Student: What stands out on this target is a phenylalanine on a helix, in the stretch Ser-Ser-Phe-Leu, offering an aromatic ring to whatever docks there. The target is the Nitrosopumilus output domain-containing protein from a Thermoprotei archaeon, possibly just one domain of it. The binder is an 84-residue minibinder. Here are the two starting chains.

Target sequence: MAKEKEDLREAVLKAIDYALQLFGESVYRVVYYYCEAKFNVKRDELTDPEKIVCLADCITEIFKGASSFLEEQIISSICRSLNVDRKTLPKGFKEALKKLTAYASGAKP
Starting binder sequence: SMAKQLIKVIDEAIETVESLIEDAEEEGESEEEIEELKKLKKELEEIKKALESGEIGLKEGMRKGFDVIKKVNQKEEISEAKKQ

The two are predicted to dock like this:
Amino acid sequence: MAKEKEDLREAVLKAIDYALQLFGESVYRVVYYYCEAKFNVKRDELTDPEKIVCLADCITEIFKGASSFLEEQIISSICRSLNVDRKTLPKGFKEALKKLTAYASGAKP
Amino acid sequence: SMAKQLIKVIDEAIETVESLIEDAEEEGESEEEIEELKKLKKELEEIKKALESGEIGLKEGMRKGFDVIKKVNQKEEISEAKKQ
């Protein structure tokens, strides 16, 4: 049971890594640095539905008008990793992230 | 298309840096600061042109484009703080 939940949580983290790395090492590092520096949230804590919303705030503050493009890549990456249909999710970035992380945290065999 | 969406985002960043250059010139900022902003604008224009011509693909465009966009937004944030 703990391994299955860790596997889904790790899949979420790796999916976020992959999406950010599409935009290069600089984007990848600055997003996680900002989450930790401003919100005191480490990368491995982002699988907590209450903490993953800081990722949205970080991206908006760093990329402003460009954030929606990066956000779509993140949601698409997580959906692909968890085999979730994007159409079943809320349209808002924060709401979609919370639902996906809650799914990964509460998944049962 | 994602390429068109990326170009639109780059265009918005070009508009932002153009505004920053205009403000810097009006406020008498250093020649070094104005040249740095002009360099960011040139980088964005080159990335846009390369995407439109197909010289670079979507992945390279995302990497180069967002690296420069991040820098433009940092400059914009500093400029906005000075006005307050």

How does the binder meet that phenylalanine?

Tutor: It is Phe69 of the target, and in the starting model the binder reaches it from two helices: Gln5 and Leu6 on helix 1, Met62 and Phe66 on helix 3. Phe66 also packs against the target's Phe23, Phe63 and Ala66. Around this greasy center lie polar contacts: the binder's Asp67 and Lys70 hydrogen-bond to Ser26, and the side chains of Arg63 and Asn73 hydrogen-bond to target backbone. Structures and outcomes alike are computed: each effect is a structure prediction model's interface score, with no experiment behind it. Whether any of these designs really binds is unknown.

Student: Start near the binder's N-terminus, on helix 1. What does M2Q do?

Tutor: The mutant is far superior to the starting design by the score, and it becomes the running best. The contacts don't explain the size of that gain: Met2 only grazes the target's Phe69 and Gln73, and Gln2 does the same. One inference is that a polar side chain suits a spot so lightly covered, beside a polar Gln73.

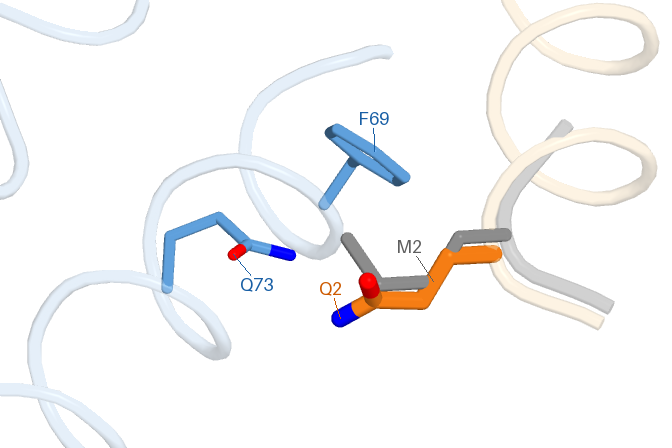
Close-up of M2Q near the target's Phe69 and Gln73, with the old side chain in gray, the new one in orange and the target's residues in blue. Each close-up shows one of several predicted models, with close polar atoms joined by dashes; the description keeps to bonds found in a majority of the models.

Student: Next, a pair on different helices: L6A/E77K. One shrinks a side chain on helix 1, the other reverses a charge on helix 3.

Tutor: This mutant is much less likely to bind, by the model, so the running best stays. Leu6 had been packing on the target's Phe69, while Glu77 had only a light contact with Glu61. With both substitutions in place, the model no longer settles on a docked arrangement. Alanine offers Phe69 less hydrophobic surface, which may contribute, but the pair can't tell us which substitution does the harm.

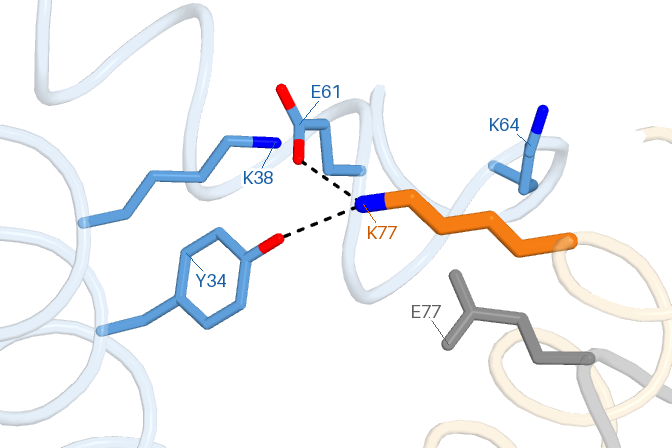
Close-up of E77K, with the target's Tyr34, Lys38, Glu61 and Lys64.

Student: What about M62R on helix 3, a charged side chain replacing a greasy one?

Tutor: It is predicted to bind worse than the running best, which keeps Met62. The methionine packs on the target's Leu22, Phe23 and Phe69; Arg62 keeps the two phenylalanines but loses Leu22. Elsewhere, Gln2 now packs on Phe69 and the side chain of Arg63 hydrogen-bonds to the backbone of Gln21, yet the score still falls. Perhaps a charged group is a poorer match for this hydrophobic patch when nothing else changes.

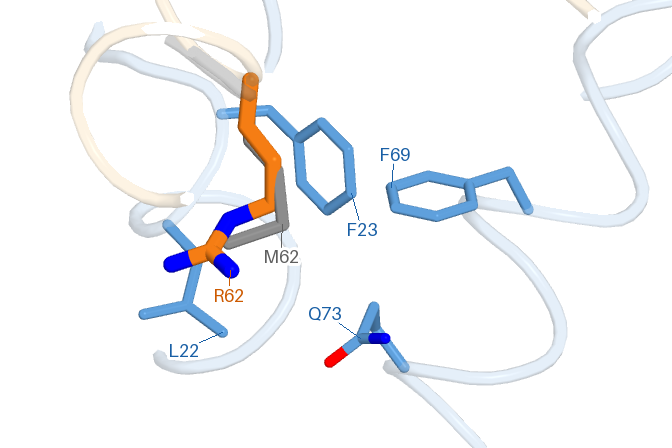
Close-up of M62R, with the target's Leu22, Phe23, Phe69 and Gln73.

Student: Suppose position 62 stays hydrophobic but gets smaller, with an aromatic one turn earlier: K59Y/M62V.

Tutor: The mutant is far inferior by the score and isn't carried forward. Lys59 merely brushed the target's Leu22, whereas Met62 covered Leu22, Phe23 and Phe69. In the mutant, neither new side chain has a reliably placed contact. Valine is shorter than methionine and may cover less of that patch, but K59Y came along with it, so the blame can't be assigned.

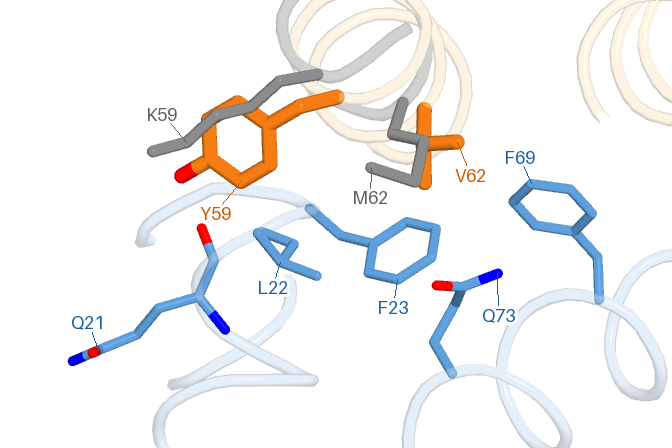
Close-up of M62V and K59Y laid onto the earlier design's pose, with the target's Gln21, Leu22, Phe23, Phe69 and Gln73.

Student: Then take M62R again, this time with a new aromatic nearby: L58F/M62R.

Tutor: Together they are predicted to bind better, and this mutant becomes the running best. Leu58 had no steady contact with the target; Phe58 packs on Phe69. Arg62 still packs on Phe23, and its side chain now hydrogen-bonds to the backbone of Leu22. The surroundings shift as well: Val9 gains Phe69 and Lys70 gains Phe63, while Leu6 loses Phe69, Ile69 loses the target's Ala66 and Lys70 loses its hydrogen bond to Ser26. Since M62R alone scored worse, the arginine seems to depend on its partner here, plausibly because the new ring supplies hydrophobic cover on Phe69. L58F alone remains untested.

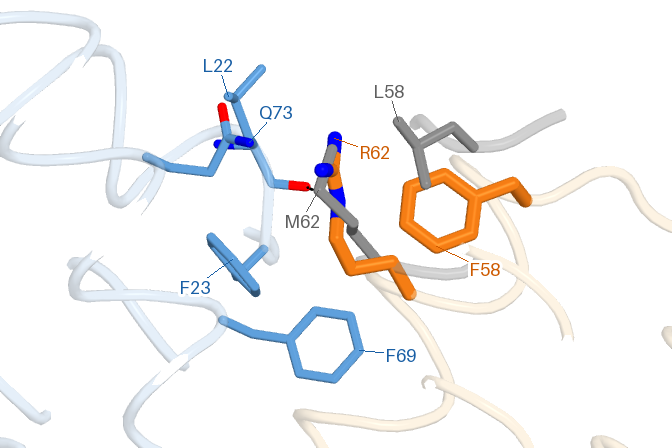
Close-up of M62R and L58F, with the target's Leu22, Phe23, Phe69 and Gln73.

Student: Ile69 of the binder has just lost a contact. What happens with I69A?

Tutor: The mutant is much less likely to bind, by the model, and the running best keeps Ile69. That is more than the contacts account for, because Ile69 only skims the target's Phe63. Still, the mutant has no dependable docked pose. The lost hydrophobic bulk may matter within the binder itself, but the interface contacts can't show that.

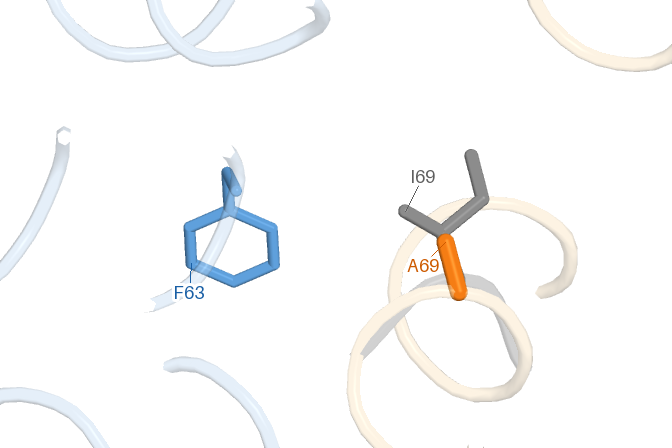
Close-up of I69A laid onto the earlier design's pose, with the target's Phe63.

Student: One residue along, K70T trades a long charged side chain for a short polar one.

Tutor: By the score it is inferior, so Lys70 stays. The lysine packs on the target's Ser26, Val30 and Phe63, while Thr70 holds on to Val30 alone. The likely reason is length: threonine is too short to cover all three.

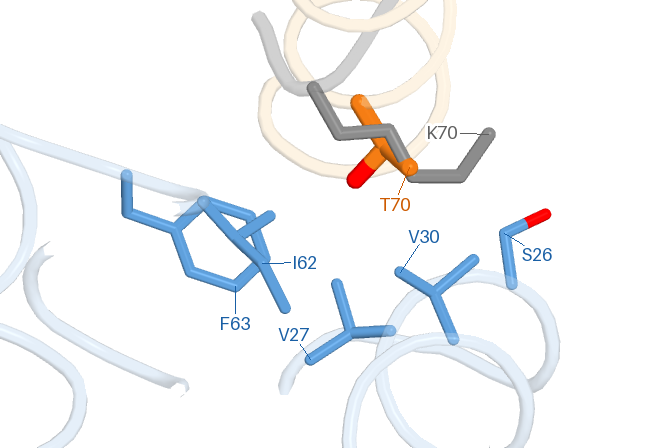
Close-up of K70T, with the target's Ser26, Val27, Val30, Ile62 and Phe63.

Student: The site is rich in aromatics. Does R63F fit in?

Tutor: It is predicted to bind worse than the running best, and it is set aside. Arg63 packs on the target's Phe23 and Gly24; Phe63 of the binder keeps only Gly24. Leu6 regains Phe69, but that doesn't rescue the score. Arginine's long, flexible chain may simply suit this spot better than a rigid ring.

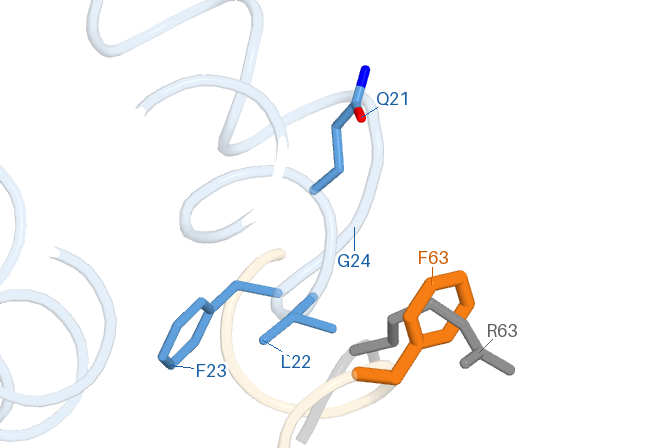
Close-up of R63F, with the target's Gln21, Leu22, Phe23 and Gly24.

Student: Now the binder's own central aromatic, Phe66. What does F66V do?

Tutor: The mutant is far inferior by the score, and Phe66 remains. This ring packs on five target residues: Phe23, Phe63, Ala66, Phe69 and Leu70. With valine there, the model gives no trustworthy pose. Valine is hydrophobic too, so the probable loss is the size and aromatic surface of the ring.

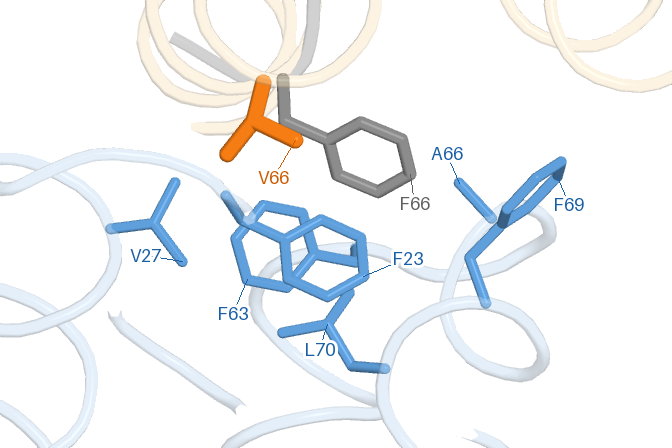
Close-up of F66V laid onto the earlier design's pose, with the target's Phe23, Val27, Phe63, Ala66, Phe69 and Leu70.

Student: Back to position 62, where the running best has arginine. R62K keeps the positive charge.

Tutor: Even so, it is predicted to bind much worse, and Arg62 stays. Lys62 packs on the target's Leu22 and Phe23, but the hydrogen bond from the side chain to Leu22's backbone is gone. As the charge is unchanged, that lost bond is the likelier reason, though it seems a small change for so large a drop.

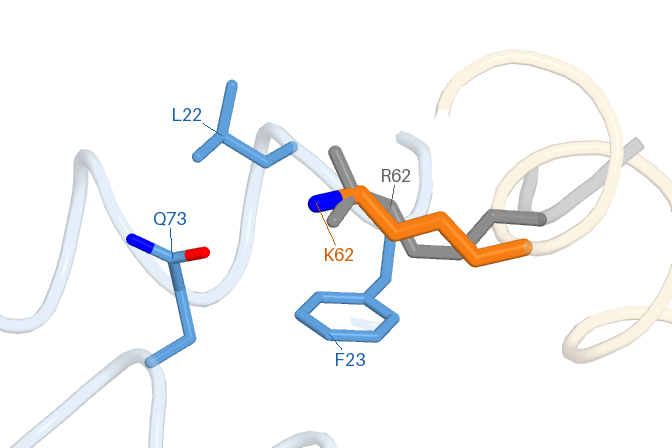
Close-up of R62K, with the target's Leu22, Phe23 and Gln73.

Student: E77D also keeps its charge, and shortens the side chain near the end of helix 3.

Tutor: This mutant is more likely to bind, by the model, and becomes the running best. Glu77 made only a slight contact with the target's Glu61, a residue of like charge. Asp77 instead forms a salt bridge with Lys64, and Leu6 packs on Phe69 again. The pairing of opposite charges is a reasonable explanation for the gain.

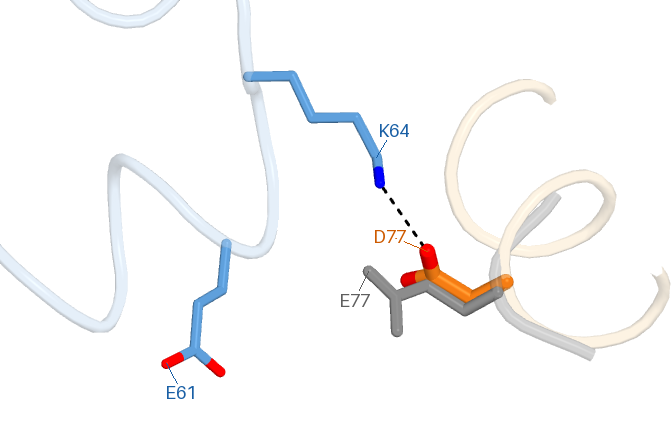
Close-up of E77D, with the target's Glu61 and Lys64.

Student: And if both neighboring acids go, as in E76R/D77F?

Tutor: The pair is far inferior by the score, and the running best keeps both acids. Glu76 had touched Lys64 lightly, and Arg76 lightly touches Glu61 and Lys64. Phe77 just grazes Tyr34, the salt bridge from position 77 is lost, and Asn73 no longer packs on Lys64. Removing negative charge beside a lysine fits the drop, but the two substitutions can't be separated.

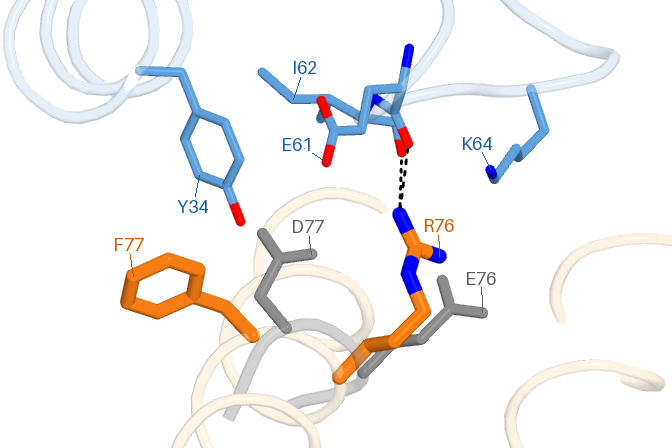
Close-up of D77F and E76R with the old binder laid onto the new pose, with the target's Tyr34, Glu61, Ile62 and Lys64.

Student: On helix 1, V9T swaps similar sizes but adds polarity.

Tutor: It scores about the same as the running best, so it isn't adopted. Val9 packs on the target's Ala66 and Phe69; Thr9 keeps Ala66 and lets Phe69 go. The near match in size may be why so little changes.

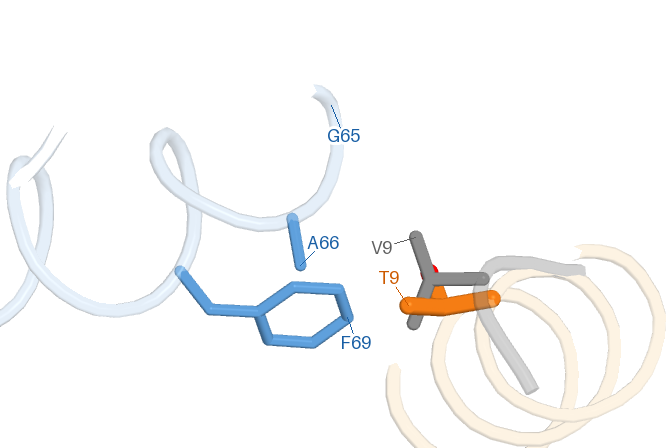
Close-up of V9T, with the target's Gly65, Ala66 and Phe69.

Student: Next is Q5R/K70M, which adds a charge on helix 1 and removes one on helix 3.

Tutor: The mutant is predicted to bind better and becomes the running best. Gln5 packed on Phe69; Arg5 does too, and adds a hydrogen bond to Ser68 and a salt bridge with Glu72. Lys70 packed on Ser26 and Phe63, while Met70 covers both plus Val27, Val30 and Ile62. Leu6 loses Phe69 once more. Both changes suit their surroundings, a charge facing its opposite and a greasy chain among greasy neighbors, but their shares of the gain are unknown.

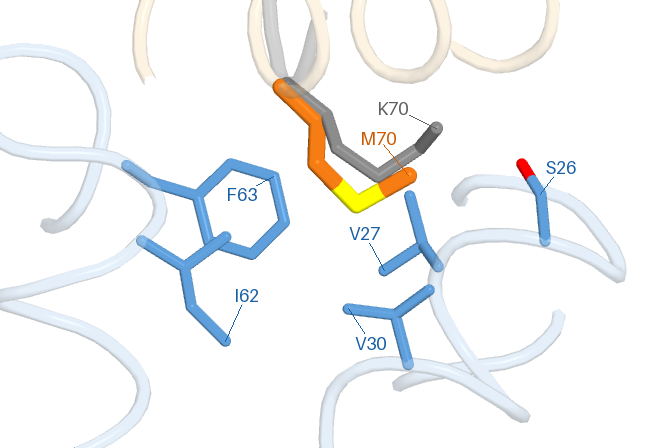
Close-up of K70M, with the target's Ser26, Val27, Val30, Ile62 and Phe63.

Student: F66H/N73D returns to the central ring, with a smaller, more polar one, and puts an acid at position 73.

Tutor: By the model, it is much less likely to bind, and the running best is unchanged. Phe66 had its five target contacts, and Asn73 had a side-chain hydrogen bond to the backbone of Ile62 and packing on Lys64. None of this is confidently kept. Histidine's polarity is a plausible handicap in a hydrophobic pocket, but N73D may share the blame.

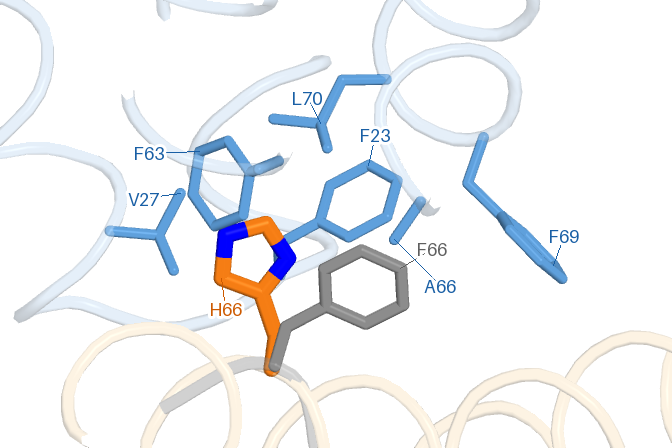
Close-up of F66H laid onto the earlier design's pose, with the target's Phe23, Val27, Phe63, Ala66, Phe69 and Leu70.

Student: What about Q74F, another aromatic on helix 3?

Tutor: Its score is roughly level with the running best, so Gln74 stays. Gln74 has no steady target contact, whereas Phe74 packs on Val30, Tyr34 and Ile62. The contacts don't say why this added packing brings no predicted gain.

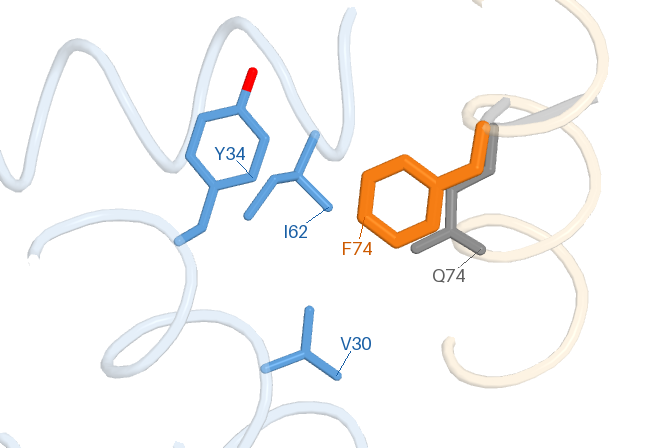
Close-up of Q74F, with the target's Val30, Tyr34 and Ile62.

Student: So which design finishes as the overall best?

Tutor: The Q5R/K70M mutant, which also carries M2Q, L58F, M62R and E77D. It is far superior to the starting design by the score, and its modelled interface is confident.

Final binder sequence: SQAKRLIKVIDEAIETVESLIEDAEEEGESEEEIEELKKLKKELEEIKKALESGEIGFKEGRRKGFDVIMKVNQKEDISEAKKQ

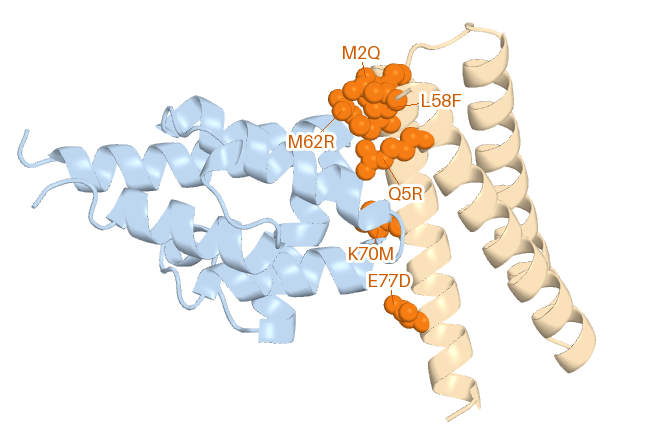
The whole final complex, with the target in pale blue, the binder in pale orange and the side chains that differ from the start as orange spheres.

Student: What does this target want from a binder?

Tutor: The predictions favor a large aromatic at binder position 66, set among the target's Phe23, Phe63, Ala66, Phe69 and Leu70. Valine there scores far worse, and so does histidine, though only tested alongside N73D. Phe58 adds cover on Phe69, but its benefit is known only together with Arg62.

At position 70, a long side chain is favored over threonine, and methionine fits the greasy groove by Val27, Val30, Ile62 and Phe63, with the caveat that it arrived with Q5R. Ile69 is worth keeping, despite its slight contact.

Around that core, the predictions favor charges that match. Arg5 faces Glu72, while Glu76 and Asp77 both form salt bridges with Lys64 in the final model. Arginine is preferred to phenylalanine at 63, and to lysine at 62 once Phe58 is present; without Phe58, methionine beat arginine at 62. Asp67, hydrogen-bonded to Ser26, and Asn73, bonded to Ile62's backbone, also belong to the final interface, though neither was tested alone.

What to avoid, by these predictions, is shrinking the central ring, trimming Ile69 or stripping the acids near Lys64. Nor should extra contact be taken as a gain in itself: Phe74 adds plenty and the score hardly moves.